# Mutating a minibinder against a CheY-like receiver domain

A phenylalanine on a surface helix, with aspartates beside it, is the landmark of this binding site. The target is a response regulator receiver domain protein (CheY-like) from Desulfatibacillum, and the binder is a 63-residue minibinder that meets it with two helices. Every structure and binding effect here comes from a computational prediction, and none is measured.

Target sequence: MALEWTVLIVDDEGPIRSSLSDFLEDDGFITIQADSAEEGLSVVKNNPEINAAVVDIRLPGEDGNAFILQAHAIRPDMKFIIYTGSTDYSLPASVRKAGVDPAQVLHKPLQDIATLTAAIRRALGETD

Starting binder: SRLERLIKFLILLILELIVPYRYFEAKGGPGEEDVEEFIKQFKKYIKAIIYVLKEIIKEARKQ

Predicted structure:
Amino acid sequence: MALEWTVLIVDDEGPIRSSLSDFLEDDGFITIQADSAEEGLSVVKNNPEINAAVVDIRLPGEDGNAFILQAHAIRPDMKFIIYTGSTDYSLPASVRKAGVDPAQVLHKPLQDIATLTAAIRRALGETD
Amino acid sequence: SRLERLIKFLILLILELIVPYRYFEAKGGPGEEDVEEFIKQFKKYIKAIIYVLKEIIKEARKQ
Repeated sequence: MALEWTVLIVDDEGPIRSSLSDFLEDDGFITIQADSAEEGLSVVKNNPEINAAVVDIRLPGEDGNAFILQAHAIRPDMKFIIYTGSTDYSLPASVRKAGVDPAQVLHKPLQDIATLTAAIRRALGETD
Repeated sequence: SRLERLIKFLILLILELIVPYRYFEAKGGPGEEDVEEFIKQFKKYIKAIIYVLKEIIKEARKQ
């Protein structure tokens, strides 16, 4: 399987976004960053190599659910990991229909950042 | 190194913890439901931080 996946990180908090990028690059991903749903969609349109996105649902302007639905419409094979601080986040039916299952929803805080890497690789079809 | 990775993760946990505080400042302070939610999240972050600190100590002792 390909181990050089390209992952988009959509998160409006710059230091958090940079930290996630560092961890994922250390784990063998190529990363691209976006600070909003709007910027994220522009990045998806301009970068066909993106295989997956890590998305914070609480974004300024359009939320992360809207990003996922629009990005899926542009690129149906893209995978999504939701990385959210909301403890009561309920995966909308529309987002589930776009191919996001409950295992692709990660709640902050993680106890081990490797959980994020594993979720991304599982969504991309990597097995043990 | 694993030690450096654990320290970076501790920093990430701290960054994630303080984000709601900035939100409360922007809206003129927390309401009662905001305080209850913050306490729930704070407890989760404290548990994660303690776990990572224990891993840091274990890793540091391997020198």

The binder's first helix runs from that phenylalanine, target F23, past target I16 to E13. Its second helix faces the target loops carrying T87 and K108 to Q111. Each design is made from the current lead, initially the starting binder, and mutations always refer to binder positions.

## Design 1: K8R/L12Y/L15F/V52I

Once K8R/L12Y/L15F/V52I is introduced, predicted binding becomes weaker. Binder R8 adds a salt bridge to target D26, and Y12 extends to target S19 and L20. However, F15 leaves target P15, while the unchanged E16 and Y45 stop packing against target Y83 and K108, respectively. I52 stays marginal. The bulkier side chains may shift the binder out of its seat.

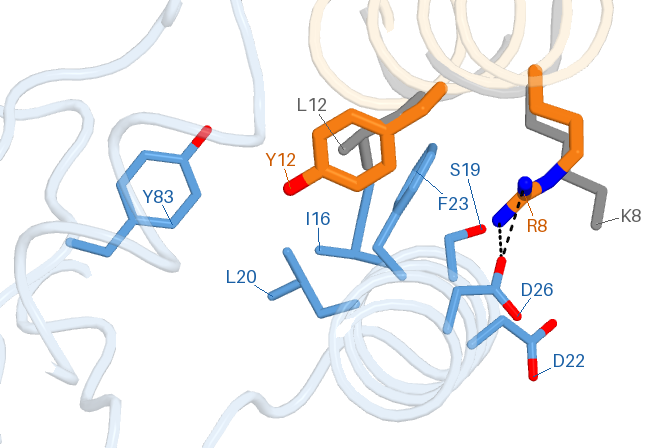
L12Y and K8R near target S19, L20, F23 and D26, with old side chains gray, new ones orange and target residues blue. Throughout, dashed lines are the polar contacts of just the one model drawn; only those that persist from model to model count as bonds in the text.

## Design 2: L12Y/L13A/E16I/Y45M

In the prediction, L12Y/L13A/E16I/Y45M appears to impair binding severely. The variant has no reliable placement, so only the old contacts can be read. Binder E16 hydrogen-bonds to target Y83, which isoleucine cannot do, and binder Y45 rests against target K108 and P109. Either loss could contribute.

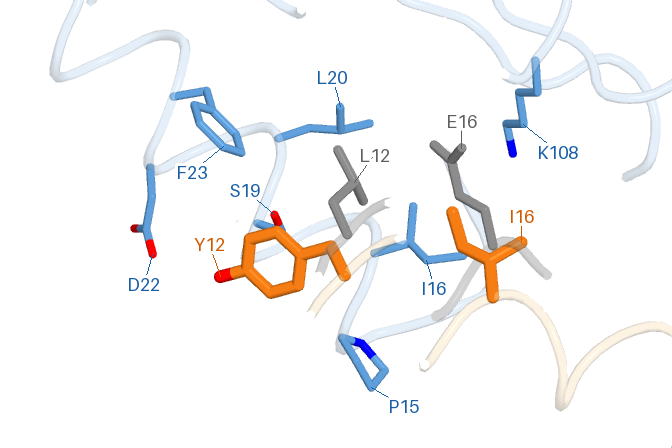
E16I and L12Y laid onto the lead's pose, near target I16, F23 and K108.

## Design 3: Y45W/Y51D

For Y45W/Y51D, the computed verdict is an impaired binder. W45 keeps the tyrosine's contacts with target K108 and P109, whereas D51 only grazes target Q111, where Y51 was packed. The larger ring may fit less well, or the new charge may be unwelcome; this design cannot separate the two.

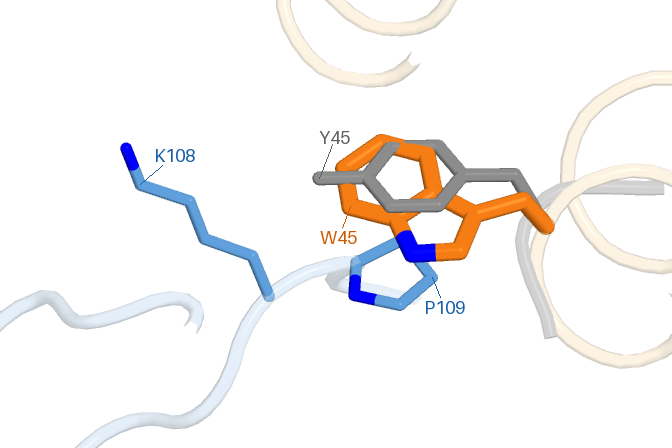
Y45W beside target K108 and P109.

## Design 4: E16S/E37H/Y45L

The E16S/E37H/Y45L variant's predicted affinity falls sharply, and its position on the target is uncertain. In the lead, E16 and E37 hydrogen-bond to target Y83 and T87, respectively. Serine is probably too short to replace E16, and leucine lacks the flat ring that Y45 lays against target P109.

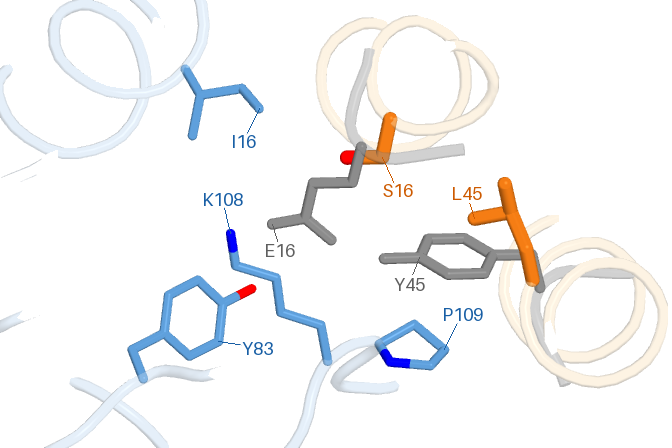
E16S and Y45L laid onto the lead's pose, near target Y83, K108 and P109.

## Design 5: R5N/F9H/E16Q/V19I

Applied to this binder, R5N/F9H/E16Q/V19I is predicted to be highly detrimental. No dependable complex emerges. Binder R5 normally forms a salt bridge with target D27, while F9 sits between target F23 and the stretch from L110 to I113. Asparagine removes the charge, and polar histidine plausibly suits that largely hydrophobic patch poorly, though all four mutations are suspects.

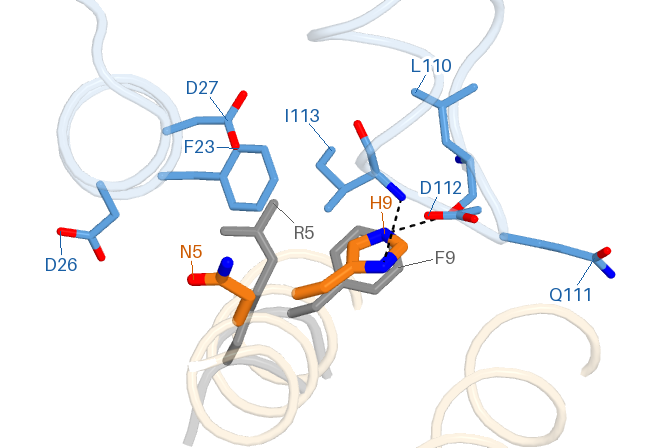
F9H and R5N near target F23, D27, L110 and I113.

## Design 6: L12F/R22H

Set against the current lead, L12F/R22H is modelled as an equivalent binder and is not kept. F12 adds target S19 and L20 to the leucine's contacts, but H22 loses the salt bridge to target E13. Elsewhere, binder V19 gains target I16 and L15 leaves target P15. The gains and losses may cancel.

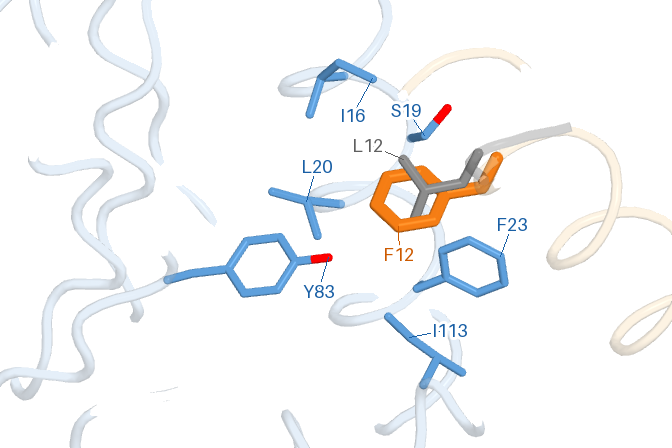
L12F among target I16, S19, L20 and F23.

## Design 7: Q41D/K44T/Y45L

With Q41D/K44T/Y45L in place, binding is expected to become far weaker. The lead's second helix meets target T87 through Q41, and target P109 through K44 and Y45. Shortening all three side chains may leave that helix unsupported, although the variant's placement is too uncertain to check.

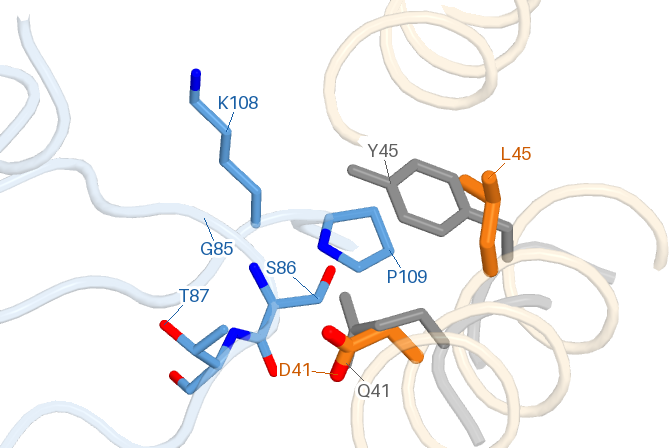
Q41D and Y45L near target T87, K108 and P109.

## Design 8: V19A/A48E

V19A/A48E appears to improve predicted binding. The smaller A19 still contacts target E13, while E48 keeps target P109 and extends to Q111. Binder Q41 gains a hydrogen bond to the target G85 backbone, and Y51 stops packing against target Q111. A longer polar side chain may suit this loop, but neither mutation is tested alone. Both are carried forward.

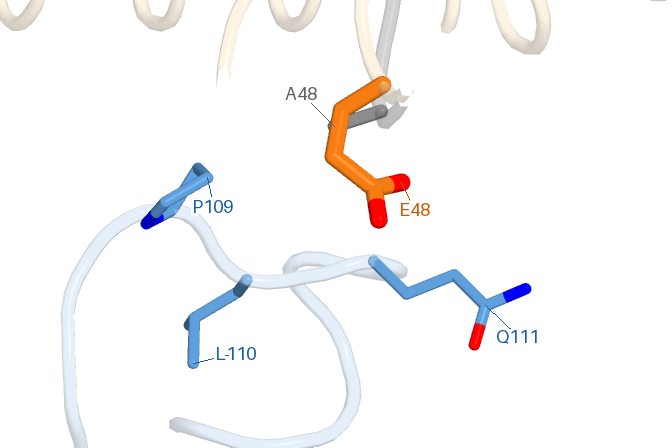
A48E beside target P109, L110 and Q111.

## Design 9: R5D/F9A/Y23W/E37Q

The predicted verdict on R5D/F9A/Y23W/E37Q is a badly impaired binder, with no settled position on the target. Aspartate puts a negative charge where R5 paired with target D27, and alanine removes the ring between target F23 and I113. Both are plausible causes. The mutations at Y23 and E37 could also disturb contacts with target R58 and T87.

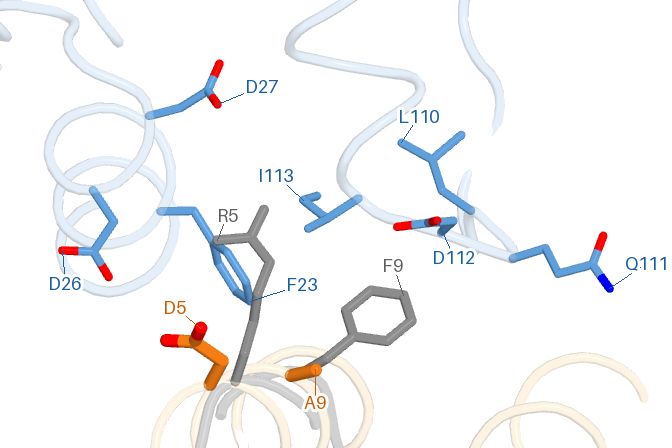
F9A and R5D near target F23, D27 and I113.

## Design 10: L13W/E16W/A19V/E48Y

Computed affinity decreases greatly for L13W/E16W/A19V/E48Y, and the new contacts cannot be trusted. Binder L13 only brushes target P109 and L110, but that need not mean there is room for tryptophan. Another tryptophan replaces E16 beside target Y83 and K108, so crowding and a lost hydrogen bond are reasonable guesses.

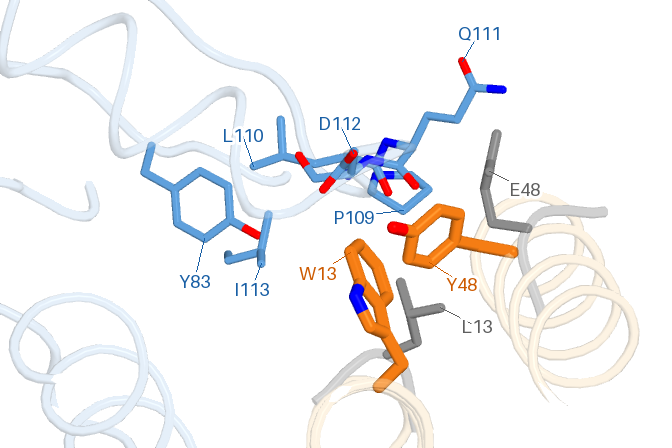
E48Y and L13W laid onto the lead's pose, near target P109, L110 and Q111.

## Design 11: R5S/L12G/R22P/E48R

R5S/L12G/R22P/E48R is predicted to be very harmful to binding, leaving no credible bound arrangement. It removes the arginines that pair with target D27 and E13, strips the leucine from target I16 and F23, and reverses the charge beside target Q111. Glycine and proline may also destabilize the first helix.

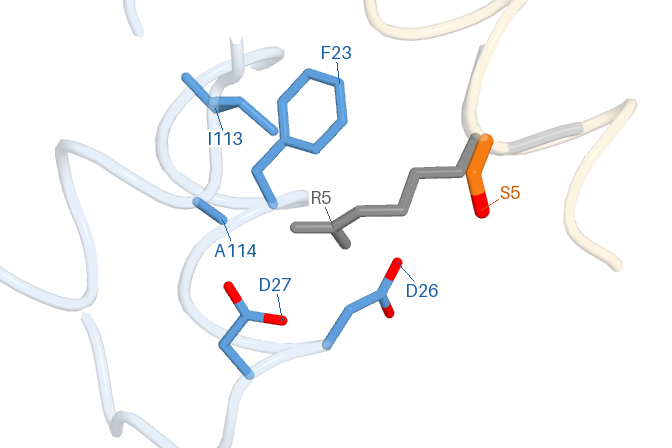
R5S laid onto the lead's pose, near target F23 and D27.

## Design 12: F9R/E37M/Y45A

Compared with the current lead, F9R/E37M/Y45A is a far weaker binder in the prediction, and cannot be placed reliably. It loses the aromatic rings facing target F23 and P109, along with E37's hydrogen bond to the target T87 backbone. Burying arginine where F9 sat is likely to be costly too.

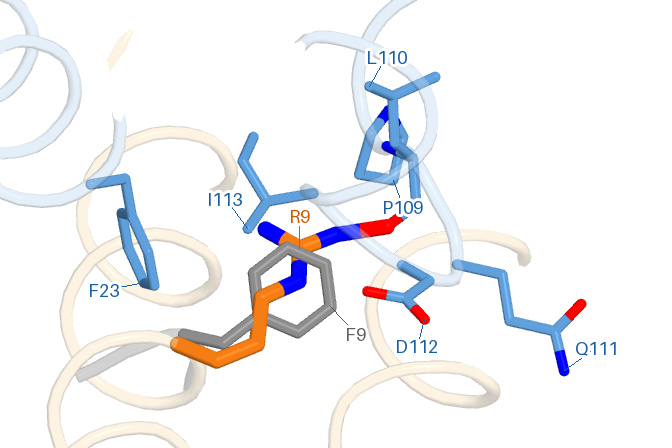
F9R near target F23, L110 and I113.

## Design 13: Y23R/G31S/K44Q/E55K

Once Y23R/G31S/K44Q/E55K is introduced, modelled binding becomes tighter. Where Y23 simply leaned on target R58, binder R23 forms salt bridges with target D12 and D56 and hydrogen-bonds to the R58 backbone. Q44 retains target P109, K55 grazes target Q111, and S31 has no lasting contact. Charge pairing is the likeliest explanation, though it is not isolated. All four mutations enter the lead.

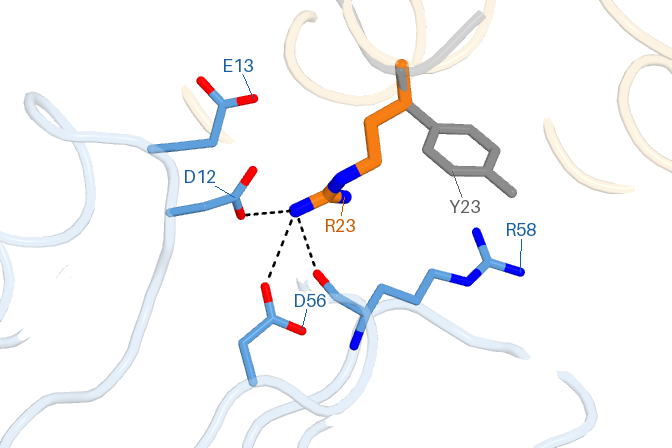
Y23R near target D12, E13, D56 and R58.

## Design 14: L12Q/E16M/Y45L/Y51T

L12Q/E16M/Y45L/Y51T appears to weaken predicted binding drastically, and the bound geometry is unresolved. Glutamine brings a polar group to where L12 met hydrophobic target I16 and F23, while methionine removes the carboxylate that bonded to target Y83. This mismatch may compound the loss of the tyrosines along target K108 to Q111.

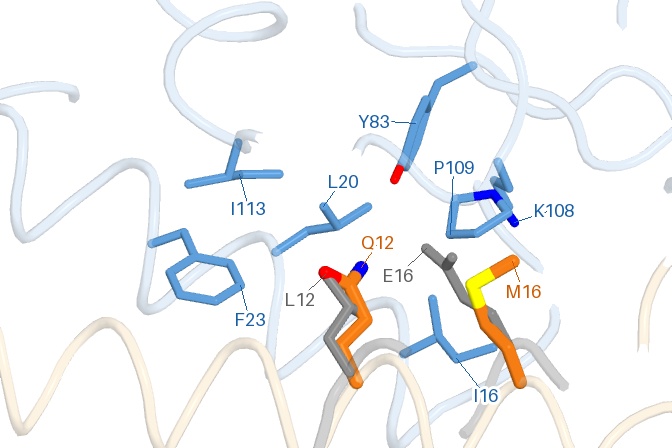
E16M and L12Q near target I16, F23, Y83 and K108.

## Design 15: E36K/Q41S

For E36K/Q41S, the modelled verdict is an equivalent binder, so the lead stands. Position 36 has no stable target contact before or after. S41 gives up the glutamine's packing against target T87 and its hydrogen bond, which in this lead goes to the target K108 backbone. Those contacts seem dispensable here.

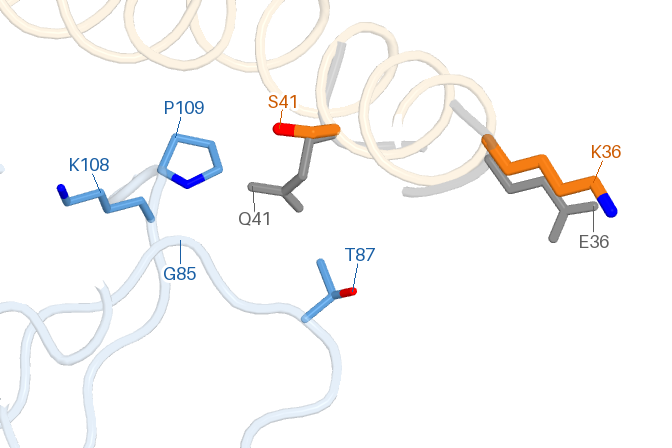
Q41S and E36K, shown with target G85, T87 and K108.

## Design 16: R23H/E37Q/Q41S/Y51N

The R23H/E37Q/Q41S/Y51N variant's predicted affinity is maintained. H23 trades the arginine's salt bridges for a hydrogen bond to target D12. Q37 still bonds to target T87 but loses a salt bridge to target R58, and S41 and N51 disengage. The contacts do not explain why this costs so little. The lead is unchanged.

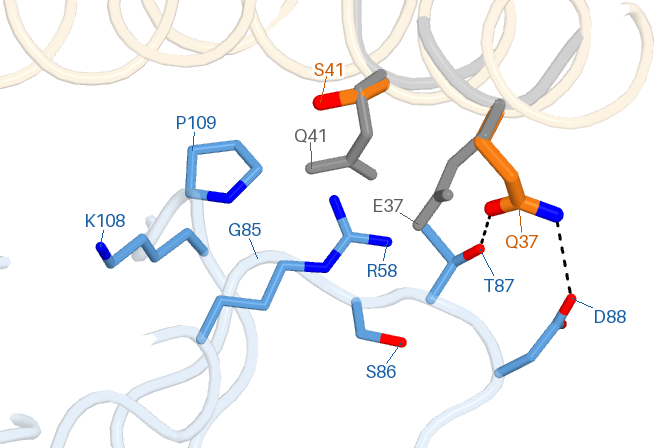
E37Q and Q41S near target R58, T87 and K108.

## Design 17: E16Q/K40Q

Applied to the lead, E16Q/K40Q is predicted to be detrimental. Binder Q16 still touches target I16 and K108 and hydrogen-bonds to target Y83, but no longer packs against it. Position 40 loses only a glancing contact with target T87. This suggests that E16's negative charge, close to target K108, matters beyond its hydrogen bond.

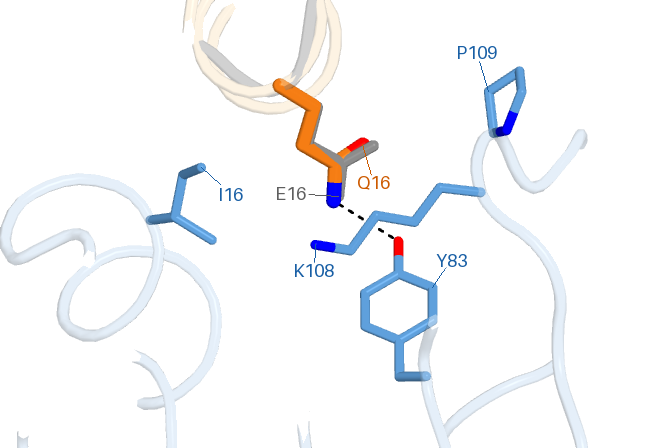
E16Q among target I16, Y83 and K108.

## Design 18: P20L/E33K/Y51N

Set against the current lead, P20L/E33K/Y51N is computed to be a stronger binder. None of the new side chains holds a steady target contact, and Y51's packing against target Q111 disappears. Binder L12 also leaves target I16, and E37 loses its salt bridge to target R58. The contacts do not explain the gain, although replacing proline may steady the first helix. All three mutations are kept.

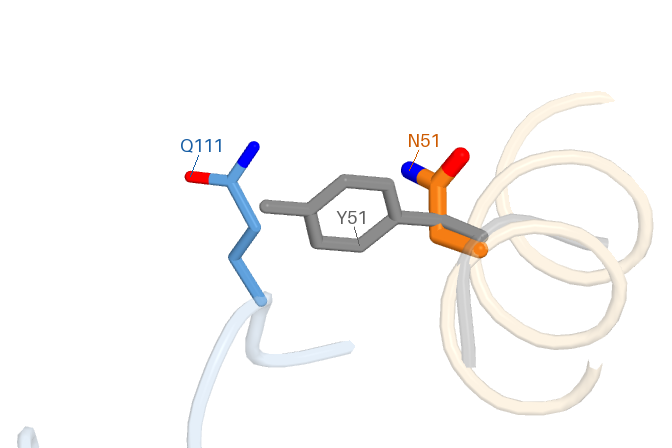
Y51N beside target Q111.

## Design 19: K8Y/F9V/K33E/E37L

With K8Y/F9V/K33E/E37L introduced, predicted binding becomes much weaker. Y8 stays on target F23 but loses the lysine's salt bridges to target D22 and D26. V9 keeps target F23 and I113 without reaching L110 to D112, and binder L12 comes off F23. L37 only skims target T87, and position 33 remains out of contact. A looser grip around target F23 is the probable cause.

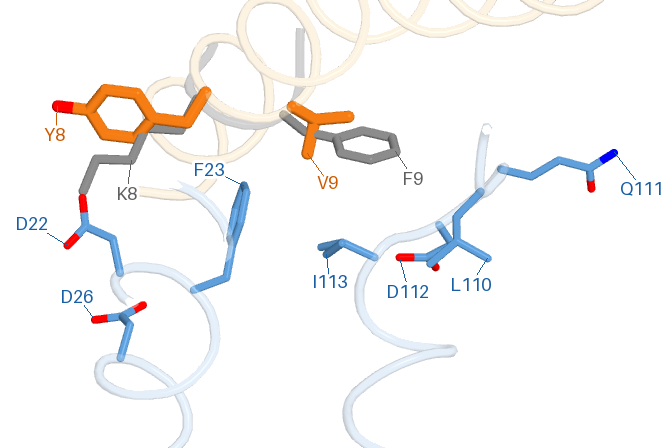
F9V and K8Y near target D22, F23, D26 and I113.

## The resulting lead: V19A/P20L/Y23R/G31S/E33K/K44Q/A48E/Y51N/E55K

Design 18, which inherits the mutations of designs 8 and 13, is the best overall. It is predicted to bind far better than the starting binder, with a confidently modelled interface.

Final sequence: SRLERLIKFLILLILELIALYRRFEAKGGPSEKDVEEFIKQFKQYIKEIINVLKKIIKEARKQ

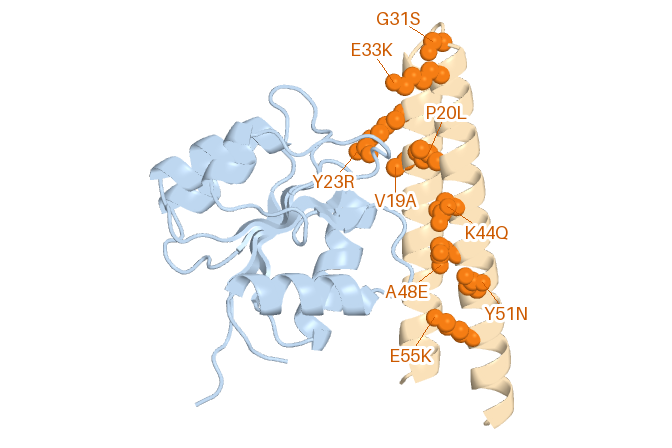
The final complex, with the target pale blue, the binder pale orange and side chains that differ from the start as orange spheres.

## What this target wants

The predictions favor hydrophobic packing around target F23, bordered by positive charge. Binder F9 supplies an aromatic ring spanning target F23 to I113, with leucine or possibly phenylalanine alongside at position 12. Binder R5 and K8 pair with target D27, D22 and D26. Farther along the helix, R22 and R23 meet target E13, D12 and D56, although designs with histidine at either position hold level.

Between these ends, the preference is for glutamate at binder position 16, against target Y83 and K108. On the second helix, it is for Y45 against target K108 and P109, with E48 reaching target Q111. Binder positions 41 and 51 seem to tolerate small polar residues.

The predictions argue against replacing binder F9, E16 or Y45: every design that does so fares worse, though always with other mutations present. They also discourage removing the positive charges near target F23, or putting glycine or proline in the first helix.